Antibody Fv designs against a Pseudomonadales STAS/SEC14 domain-containing protein

The binder covered a helical face of this STAS/SEC14 domain-containing protein, along with the neighbouring strands and loops. The surface combined a hydrophobic patch with a border of charged and polar side chains. All structures and binding outcomes here were predicted by computation, and none was measured.

Target sequence: MIAQEGYIRVTATTDINRTIAAQMADETTRRLKAENLEAALIDVRSRRNVEFASQNYHFANADVPALSLRKTDRIAVLADPDDDSHDFIEIVMRNTGYNLRIFRDEEEALAWLKI

Starting Fv: VH: QVQLQQSGAELVRAGSSVKMSCKASGYILSNALMNWVKQRPGQGLEWIGYIVPKHDYASYNEKFKGKTTLTVDRSSSTAYMQLRSLTSEDAAVYFCARDGSRSRRRSGIGMASWGQGTTLTVSS VL: DIQMTQTTSSLSASLGDRVTISCRASQDVQRDLNWYQQKPDGTVKLLIYYTYKLHSGVPSRFSGSGSGTDYSLTISNLEHEDIATYFCQQTFGAPYTFGGGTKLEIK

Backbone model:
């Protein structure tokens, strides 16, 4: 009777700096583990990444590796069609080995998560 | 619309360095990644790395760390690749290639614009 | 490193034919797979990205398919301008490796 979605959803409620990004990554990691899931949708529509590139690099190379996020987990980031402010996070996260991808269409993101 | 013009062929002595250029025209070099690719006869294509011009951030194929340095001059819309300590194994054609735009709801990224290539010959 | 294998290094076909070029990855690349065309003069163009998405200006007679480790490029109704070498590339994990290429000749 309980429907299993097969992914977790984490929605940004503010613009994103390194502190907010770290909080969202921690929540994502904890919920994936607690629910025994391997897929997450990070909804950042209507929010911009407002952080310096060096801090985004440190997020990907220090903050996230300190968590137990598995590099095989599928992390879909859903952004507005004309918002490129999150692009550098995808670059540095993938360069660090994480399976993170930006989408600008929710249906495409969910299809990639293979729910 | 984006065109990439690479510098001319180089003949350089083994042990020295070379710096080749890739000038973007048609718009300002920006967020899009500029990739560099090596092509030797019989070896196929090898991805060297990319630079993110907006952030002056470079990432390298481990095989090419120490061999290459990627830089960018945003004011002239020109990307550069320096190869050091040249050997005969560095003789190849080198391409710059820019990633496609993400503004049209695209997932995935292909290298949408390629330069014409710079031929490097290494002499003893 | 993820190895990309194109077992057919060269292939000959006639105008109007349909051909399929295969590409195999050493691990699942989750459709992060591109196809490029290199003309005899050395110019390189993107044909397909993300397995099946046609790049702007590419004729619809080019199509891509696959998943997991097995991918293919199909060219329908071959034309003389299709004489080229075709490379696959994975962008799932760095280094972003290419296949060895498949040279297409037309009689």
């Amino acid at each position: 009777m309980i429907a299993q979605e097969g992914y977790i959803r984490v929605t940004a409620t503010t613009d994103i700096n390194r502190t907010i990004a770290a909080q969202m990554a921690d929540e994502t990691t904890r919920r994936l583990k607690a629910e025994n899931l391997e897929a997450a949708l990070i909804d950042v529509r209507s929010r911009r990444n407002v952080e310096f590139a060096s801090q985004n690099y440190h997020f990907a190379n220090a903050d996230v590796p300190a968590l137990s996020l598995r590099k095989t987990d599928r992390i879909a980031v859903l952004a507005d069609p004309d918002d490129d402010s999150h692009d550098f996070i995808e670059i540095v996260m993938r360069n660090t080995g994480y399976n993170l991808r930006i989408f600008r269409d929710e249906e495409e993101a969910l299809a990639w998560l293979k729910i | 619309q984006v065109q990439l013009q690479q510098s001319g062929a180089e003949l350089v002595r083994a042990g020295s360095s070379v710096k080749m250029s890739c000038k973007a025209s048609g718009y300002i070099l920006s967020n899009a990644l500029m990739n560099w690719v090596k092509q030797r006869p019989g070896q196929g294509l090898e991805w060297i790395g990319y630079i993110v011009p907006k952030h002056d951030y470079a990432s390298y194929n481990e095989k090419f760390k120490g061999k290459t340095t990627l830089t960018v001059d945003r004011s002239s819309s020109t990307a550069y690749m320096q190869l050091r300590s040249l050997t005969s194994e560095d003789a190849a054609v080198y391409f710059c290639a820019r990633d496609g735009s993400r503004s049209r709801r695209r997932s995935g990224i292909g290298m949408a614009s390629w330069g014409q290539g710079t031929t490097l010959t290494v002499s003893s | 490193d993820i190895q990309m294998t194109q077992t057919t290094s060269s292939l000959s076909a006639s105008l109007g034919d349909r051909v399929t070029i295969s590409c195999r990855a050493s691990q699942d690349v989750q459709r992060d797979l591109n196809w490029y065309q290199q003309k005899p003069d050395g110019t390189v163009k993107l044909l397909i990205y993300y397995t099946y998405k046609l790049h702007s200006g590419v004729p619809s007679r080019f199509s891509g398919s696959g998943s997991g480790t097995d991918y293919s490029l199909t060219i329908s109704n071959l034309e003389h301008e299709d004489i080229a070498t075709y490379f696959c590339q994975q962008t799932f994990g760095a280094p972003y490796t290419f296949g060895g290429g498949t040279k297409l000749e037309i009689k």

H: and L: mark the binder's heavy and light chains, each numbered sequentially, and residues without a prefix belong to the target. At the start, CDR-H1 and CDR-H2 covered the helix bearing F88, I91 and N95, while CDR-H3 reached E90 and the strand around F103. The light chain met R94, N99, R101 and E108. The starting Fv was the first running best.

1. Next to the running best, the H:S107T variant was predicted to bind equally well. The CDR-H3 serine had packed against F103 and hydrogen-bonded to E108, whereas threonine only grazed R101 and I102. Those serine contacts therefore seemed dispensable, but the mutation was not kept.

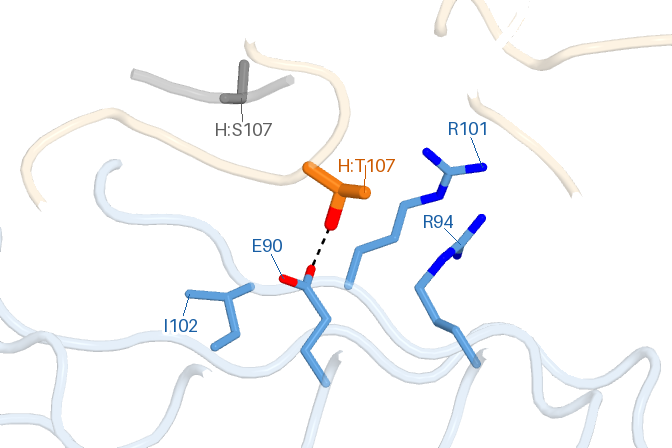
H:S107T near E90, R94, R101 and I102, with the old binder laid onto the new pose, the old side chain gray, the new one orange and target residues blue. The close-ups each come from a single predicted structure, whose polar contacts are dashed; only those that persist from model to model count as bonds in the text.

2. When H:V52A/H:S59Q/L:Q30E was introduced, the modelled complex was far weaker. H:V52 had rested on F88 and I91, H:S59 had hydrogen-bonded to N95, and L:Q30 to N99. The variant could not be placed reliably on the target, so its contacts were unknown and no single mutation could be blamed.

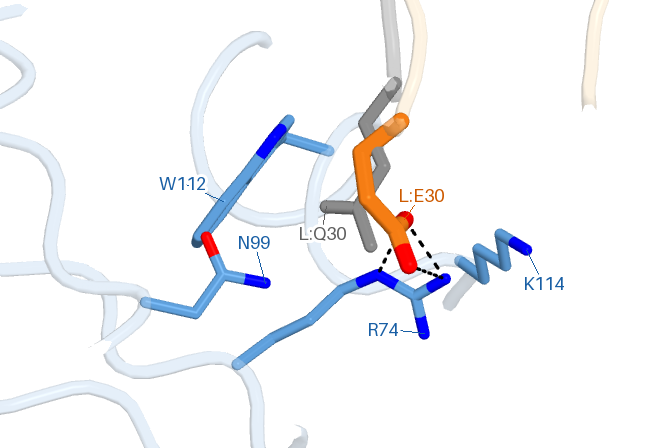
L:Q30E with target R74, N99, W112 and K114.

3. Here H:V52G was examined, and predicted binding was greatly diminished. Again no reliable binding pose emerged. Glycine removed the branched CDR-H2 side chain that had covered F88 and I91, suggesting a need for hydrophobic bulk there. Shrinking the same valine may also have hurt design 2.

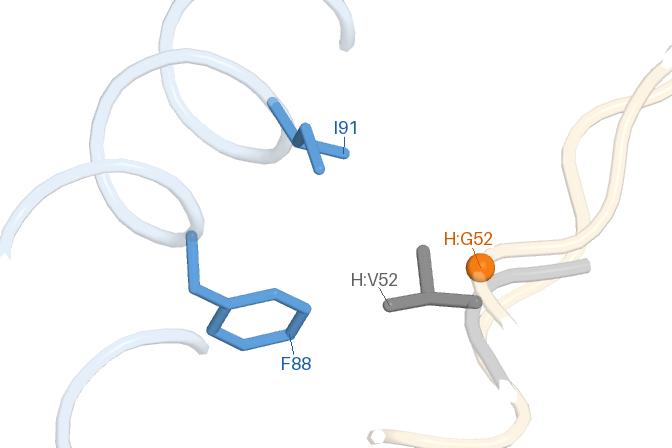
H:V52G with target F88 and I91.

4. Compared with the running best, H:R106G was predicted to bind better. The CDR-H3 arginine had only brushed I102, glycine lay just within reach of I102 and E108, and H:R105 stopped packing on R104. These contacts did not explain the gain, though shedding a long, little-used side chain may have let the loop settle. This became the running best.

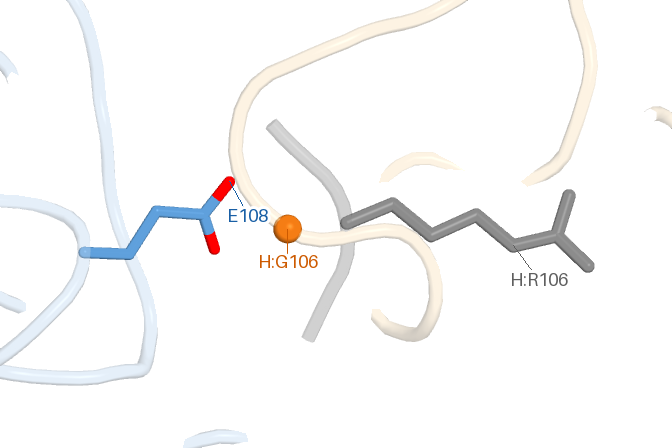
H:R106G with target E108.

5. With H:D56E/L:Q30Y/L:K53R introduced, the computed complex was weaker. Neither acid at H:56 made a lasting contact. At L:30, ring packing replaced hydrogen bonds to R74 and N99, while L:R53 preserved the salt bridge to E108. H:S107 traded its hydrogen bond to E108 for a backbone bond with I102. The cause could not be separated, and the set was dropped.

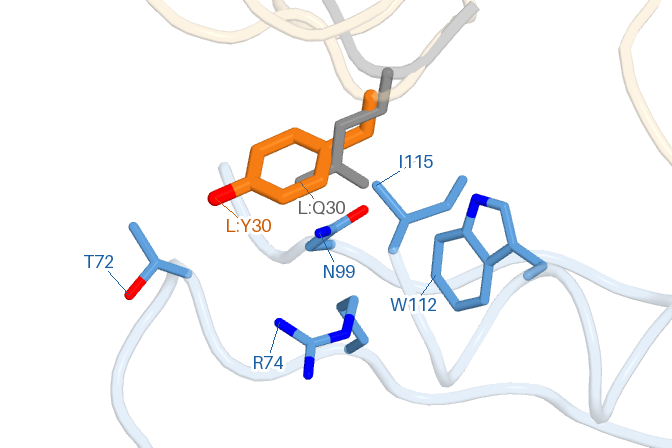
L:Q30Y with target T72, R74, N99, W112 and I115.

6. L:Q30Y was examined alone, and predicted binding was essentially unaffected. The CDR-L1 tyrosine packed on N99 in place of glutamine's hydrogen bonds to R74 and N99, and L:F92 lost its backbone bond to R94. Tyrosine alone thus did not account for design 5. The running best stood.

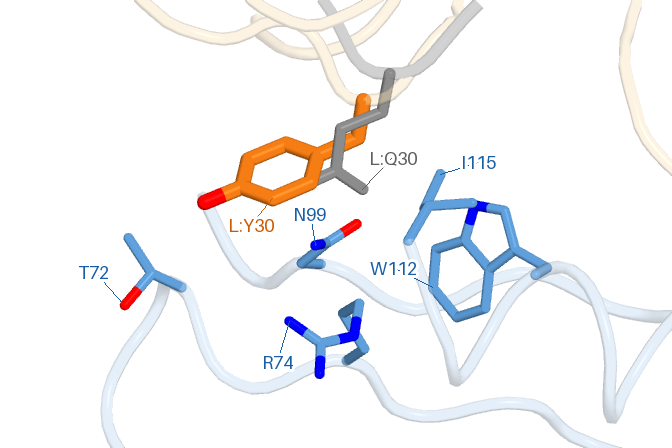
L:Q30Y with target T72, R74, N99, W112 and I115.

7. Against the running best, H:S103T/H:G106D/L:K53R was predicted to bind worse. H:103 went from skimming P81 and R104 to skimming only R104, and H:D106 held no stable contact. L:R53 still paired with E108, but H:S107 lost its hydrogen bond to that residue, as in design 5. Crowding by arginine or the loss of a flexible glycine could have contributed, but neither was isolated.

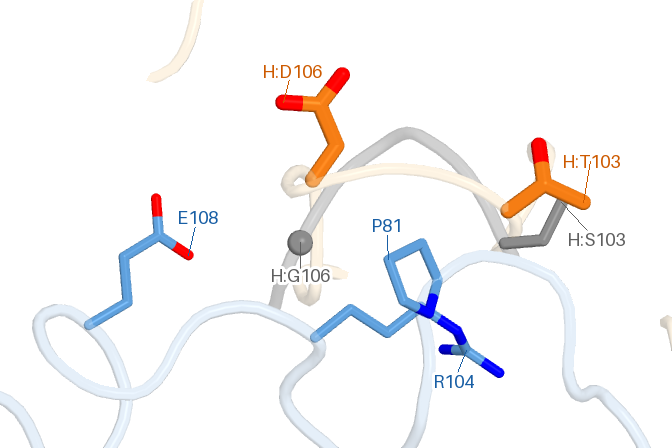
H:G106D and H:S103T with target P81, R104 and E108.

8. When L:A94L was introduced, the modelled complex was tighter. Alanine in CDR-L3 had made no persistent contact, whereas leucine reached N95 and packed against it. The larger side chain probably filled spare room beside the helix, showing how a polar residue could also offer a packing surface. The mutation joined H:R106G in the running best.

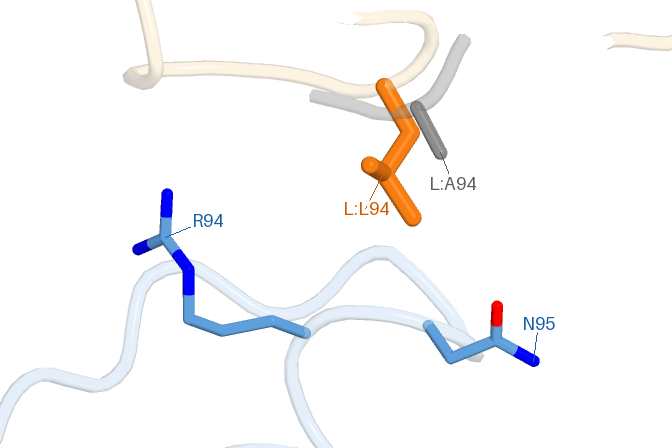
L:A94L with target R94 and N95.

9. Here L:Y50F was examined, with no clear effect on predicted binding. The CDR-L2 tyrosine had only grazed W112. Phenylalanine packed against it, while L:F92 lost its backbone bond to R94. The hydroxyl appeared unnecessary, but removing it offered no advantage and tyrosine stayed.

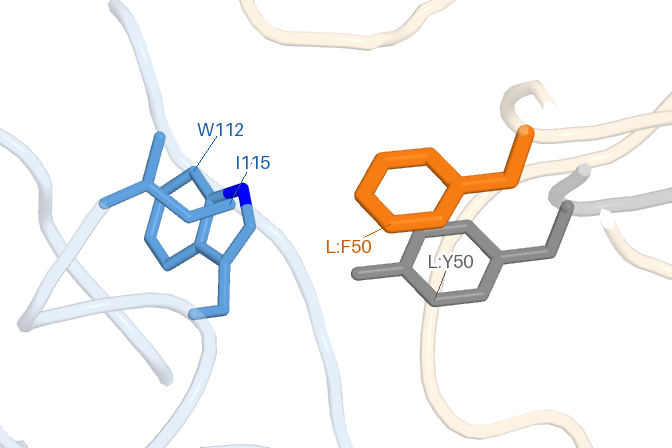
L:Y50F with target W112 and I115.

10. Next to the running best, H:Y50M was predicted to bind far worse. The CDR-H2 tyrosine had packed on I91, which methionine scarcely reached. H:R102 also lost its backbone hydrogen bond to R104 and pressed against that like-charged residue. A flexible hydrophobic chain was apparently a poor substitute for the broad, rigid ring.

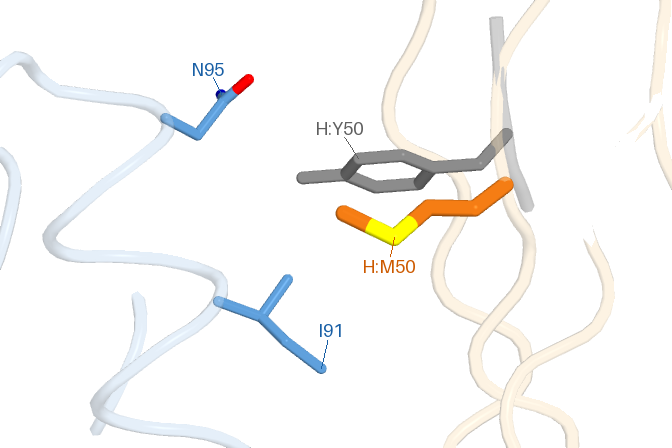
H:Y50M with target I91 and N95.

11. When H:H55N was introduced, the computed complex was about as tight. Asparagine packed on A53 and F88 just as histidine had, suggesting that this CDR-H2 position did not need a ring. The running best was unchanged.

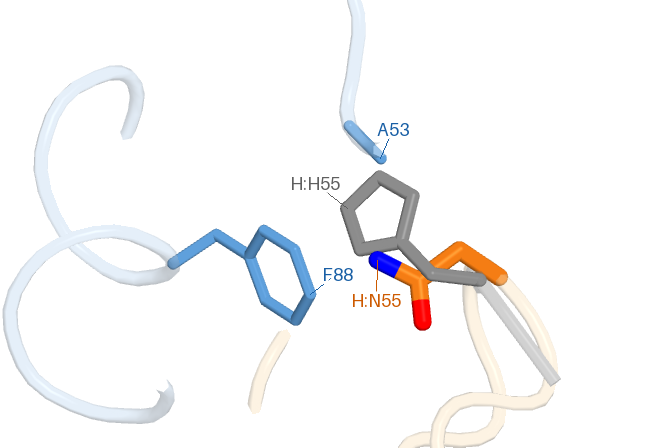
H:H55N with target A53 and F88.

12. Here L:Q30Y/L:F92I/L:L94V was examined, and predicted binding was enhanced. In the running best, L:Q30 had only brushed R74, N99, W112 and I115. Tyrosine packed on R74, N99 and I115 and made a backbone hydrogen bond to W112. L:I92 gave up phenylalanine's packing on N99 and backbone bond to R94, remaining in light contact with both. L:V94 still packed on N95, and H:Y50 gained a hydrogen bond to it. Since L:Q30Y alone had been neutral earlier, smaller CDR-L3 side chains may have helped the ring fit, but the credit belonged to the set. All three were carried forward.

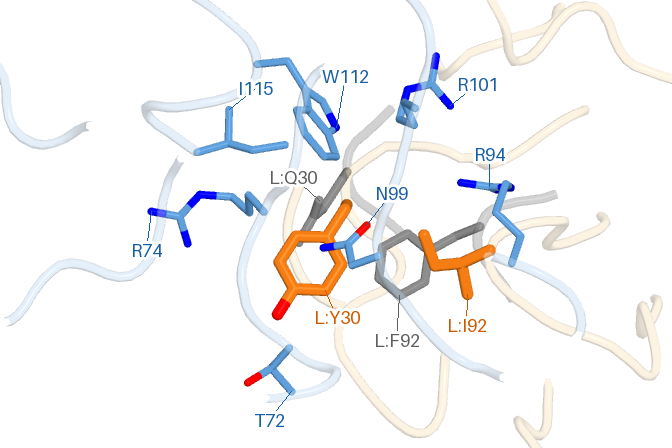
L:Q30Y and L:F92I with target T72, R74, R94, N99, R101, W112 and I115.

13. Relative to the running best, H:L33P was predicted to bind about equally well. Proline took over leucine's packing on I91, so a compact nonpolar side chain seemed sufficient at this CDR-H1 position. Leucine was retained.

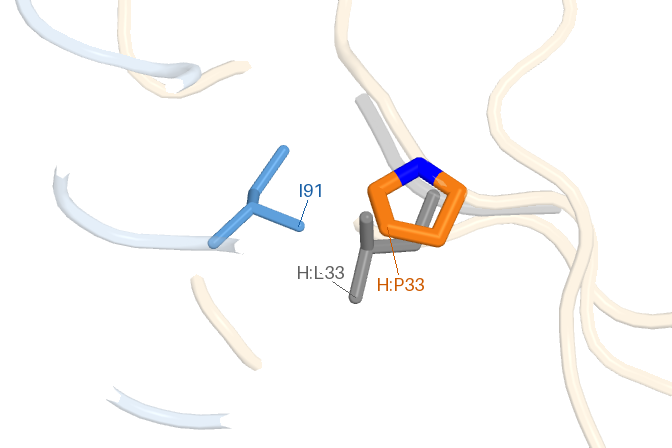
H:L33P with target I91.

14. When H:D99N/H:I109L/L:K53R was introduced, the modelled complex was weaker. Neither CDR-H3 position had a stable target contact before or after, so any effect there was probably indirect. L:R53 maintained the salt bridge to E108, and L:Y30 lost its packing on I115. As in designs 5 and 7, L:K53R accompanied a decline, which made it suspect without establishing it as the cause.

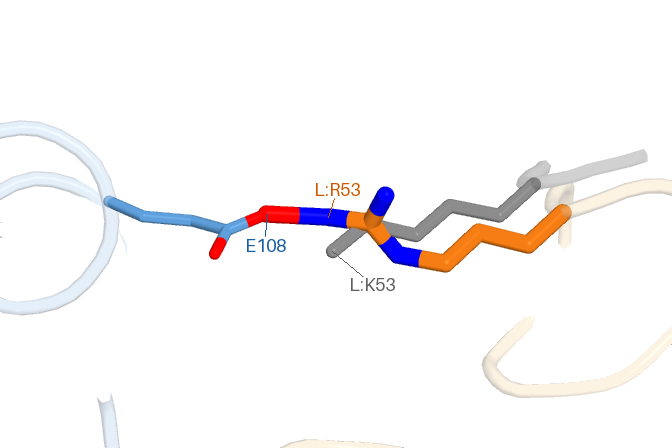
L:K53R with target E108.

15. Here H:L33P/H:S103D/H:S107G was examined, and predicted binding was largely unaffected. Proline now only grazed I91, and H:D103 lost serine's faint contact with P81 and R104. H:S107 had hydrogen-bonded to E90, R101 and the I102 backbone, but glycine bonded only to I102. H:R105 gained a backbone bond with D105, H:R102 approached the like-charged R104, and L:Y30 came off I115. Backbone bonding may have offset the losses. The set was not kept.

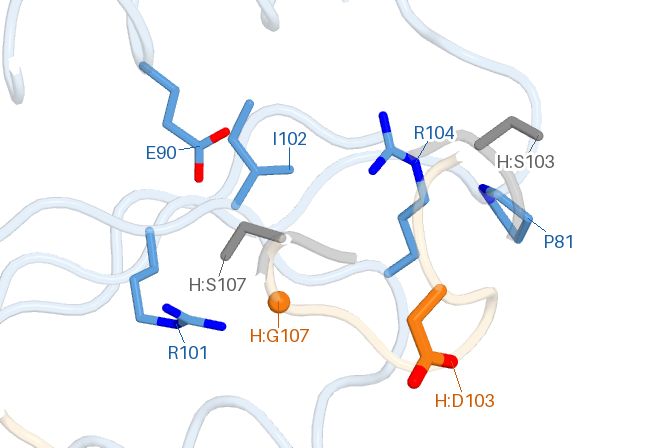
H:S107G and H:S103D with target P81, E90, R101, I102 and R104.

16. Next to the running best, H:I109L was predicted to bind equally well. Neither isomer made lasting contact with the target, and isoleucine stayed. The decline in design 14 therefore more likely involved H:D99N, L:K53R or the combination.

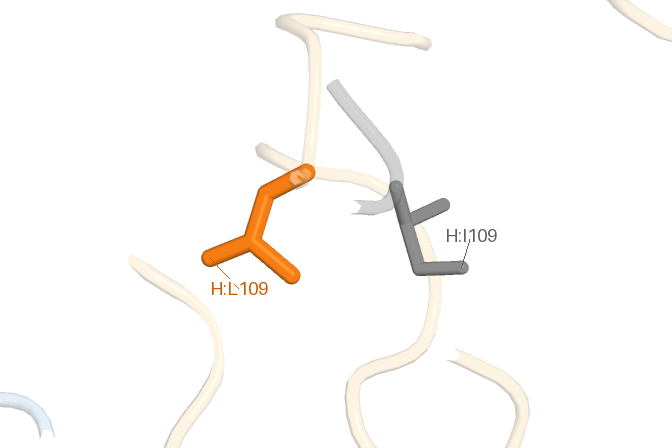
H:I109L, with no target residue close enough to be drawn.

Design 12 was the best overall, differing from the start by H:R106G/L:Q30Y/L:F92I/L:A94V. It was predicted to bind far better than the starting Fv, with a confidently modelled interface.

Final Fv: VH: QVQLQQSGAELVRAGSSVKMSCKASGYILSNALMNWVKQRPGQGLEWIGYIVPKHDYASYNEKFKGKTTLTVDRSSSTAYMQLRSLTSEDAAVYFCARDGSRSRRGSGIGMASWGQGTTLTVSS VL: DIQMTQTTSSLSASLGDRVTISCRASQDVYRDLNWYQQKPDGTVKLLIYYTYKLHSGVPSRFSGSGSGTDYSLTISNLEHEDIATYFCQQTIGVPYTFGGGTKLEIK

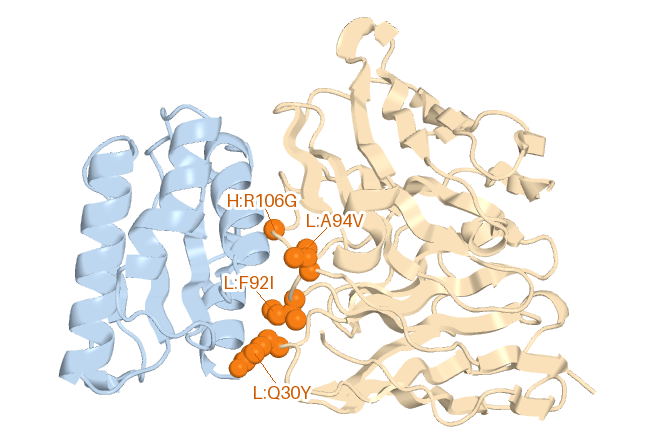
The whole final complex, with the target pale blue, the binder pale orange and side chains that differ from the start as orange spheres.

The predictions favored firm coverage of the helix carrying F88, I91 and N95. That meant a branched hydrophobic residue at H:52 and an aromatic ring at H:50, both against I91, with leucine or valine at L:94 against N95. H:Y57 packed across this face and, like H:S59, hydrogen-bonded to N95. Around it, the best model paired H:R102 with E90, L:D32 with R94 and R101, and L:K53 with E108, although neither H:Y57 nor these charged residues were varied alone.

The models also favored glycine at H:106, and tyrosine at L:30 when combined with L:I92 and L:V94. H:33, H:55, H:107, H:109 and L:50 tolerated the single substitutions tried. The clearest things to avoid were shrinking H:V52 and replacing the H:Y50 ring with methionine, with a weaker caution against arginine at L:53.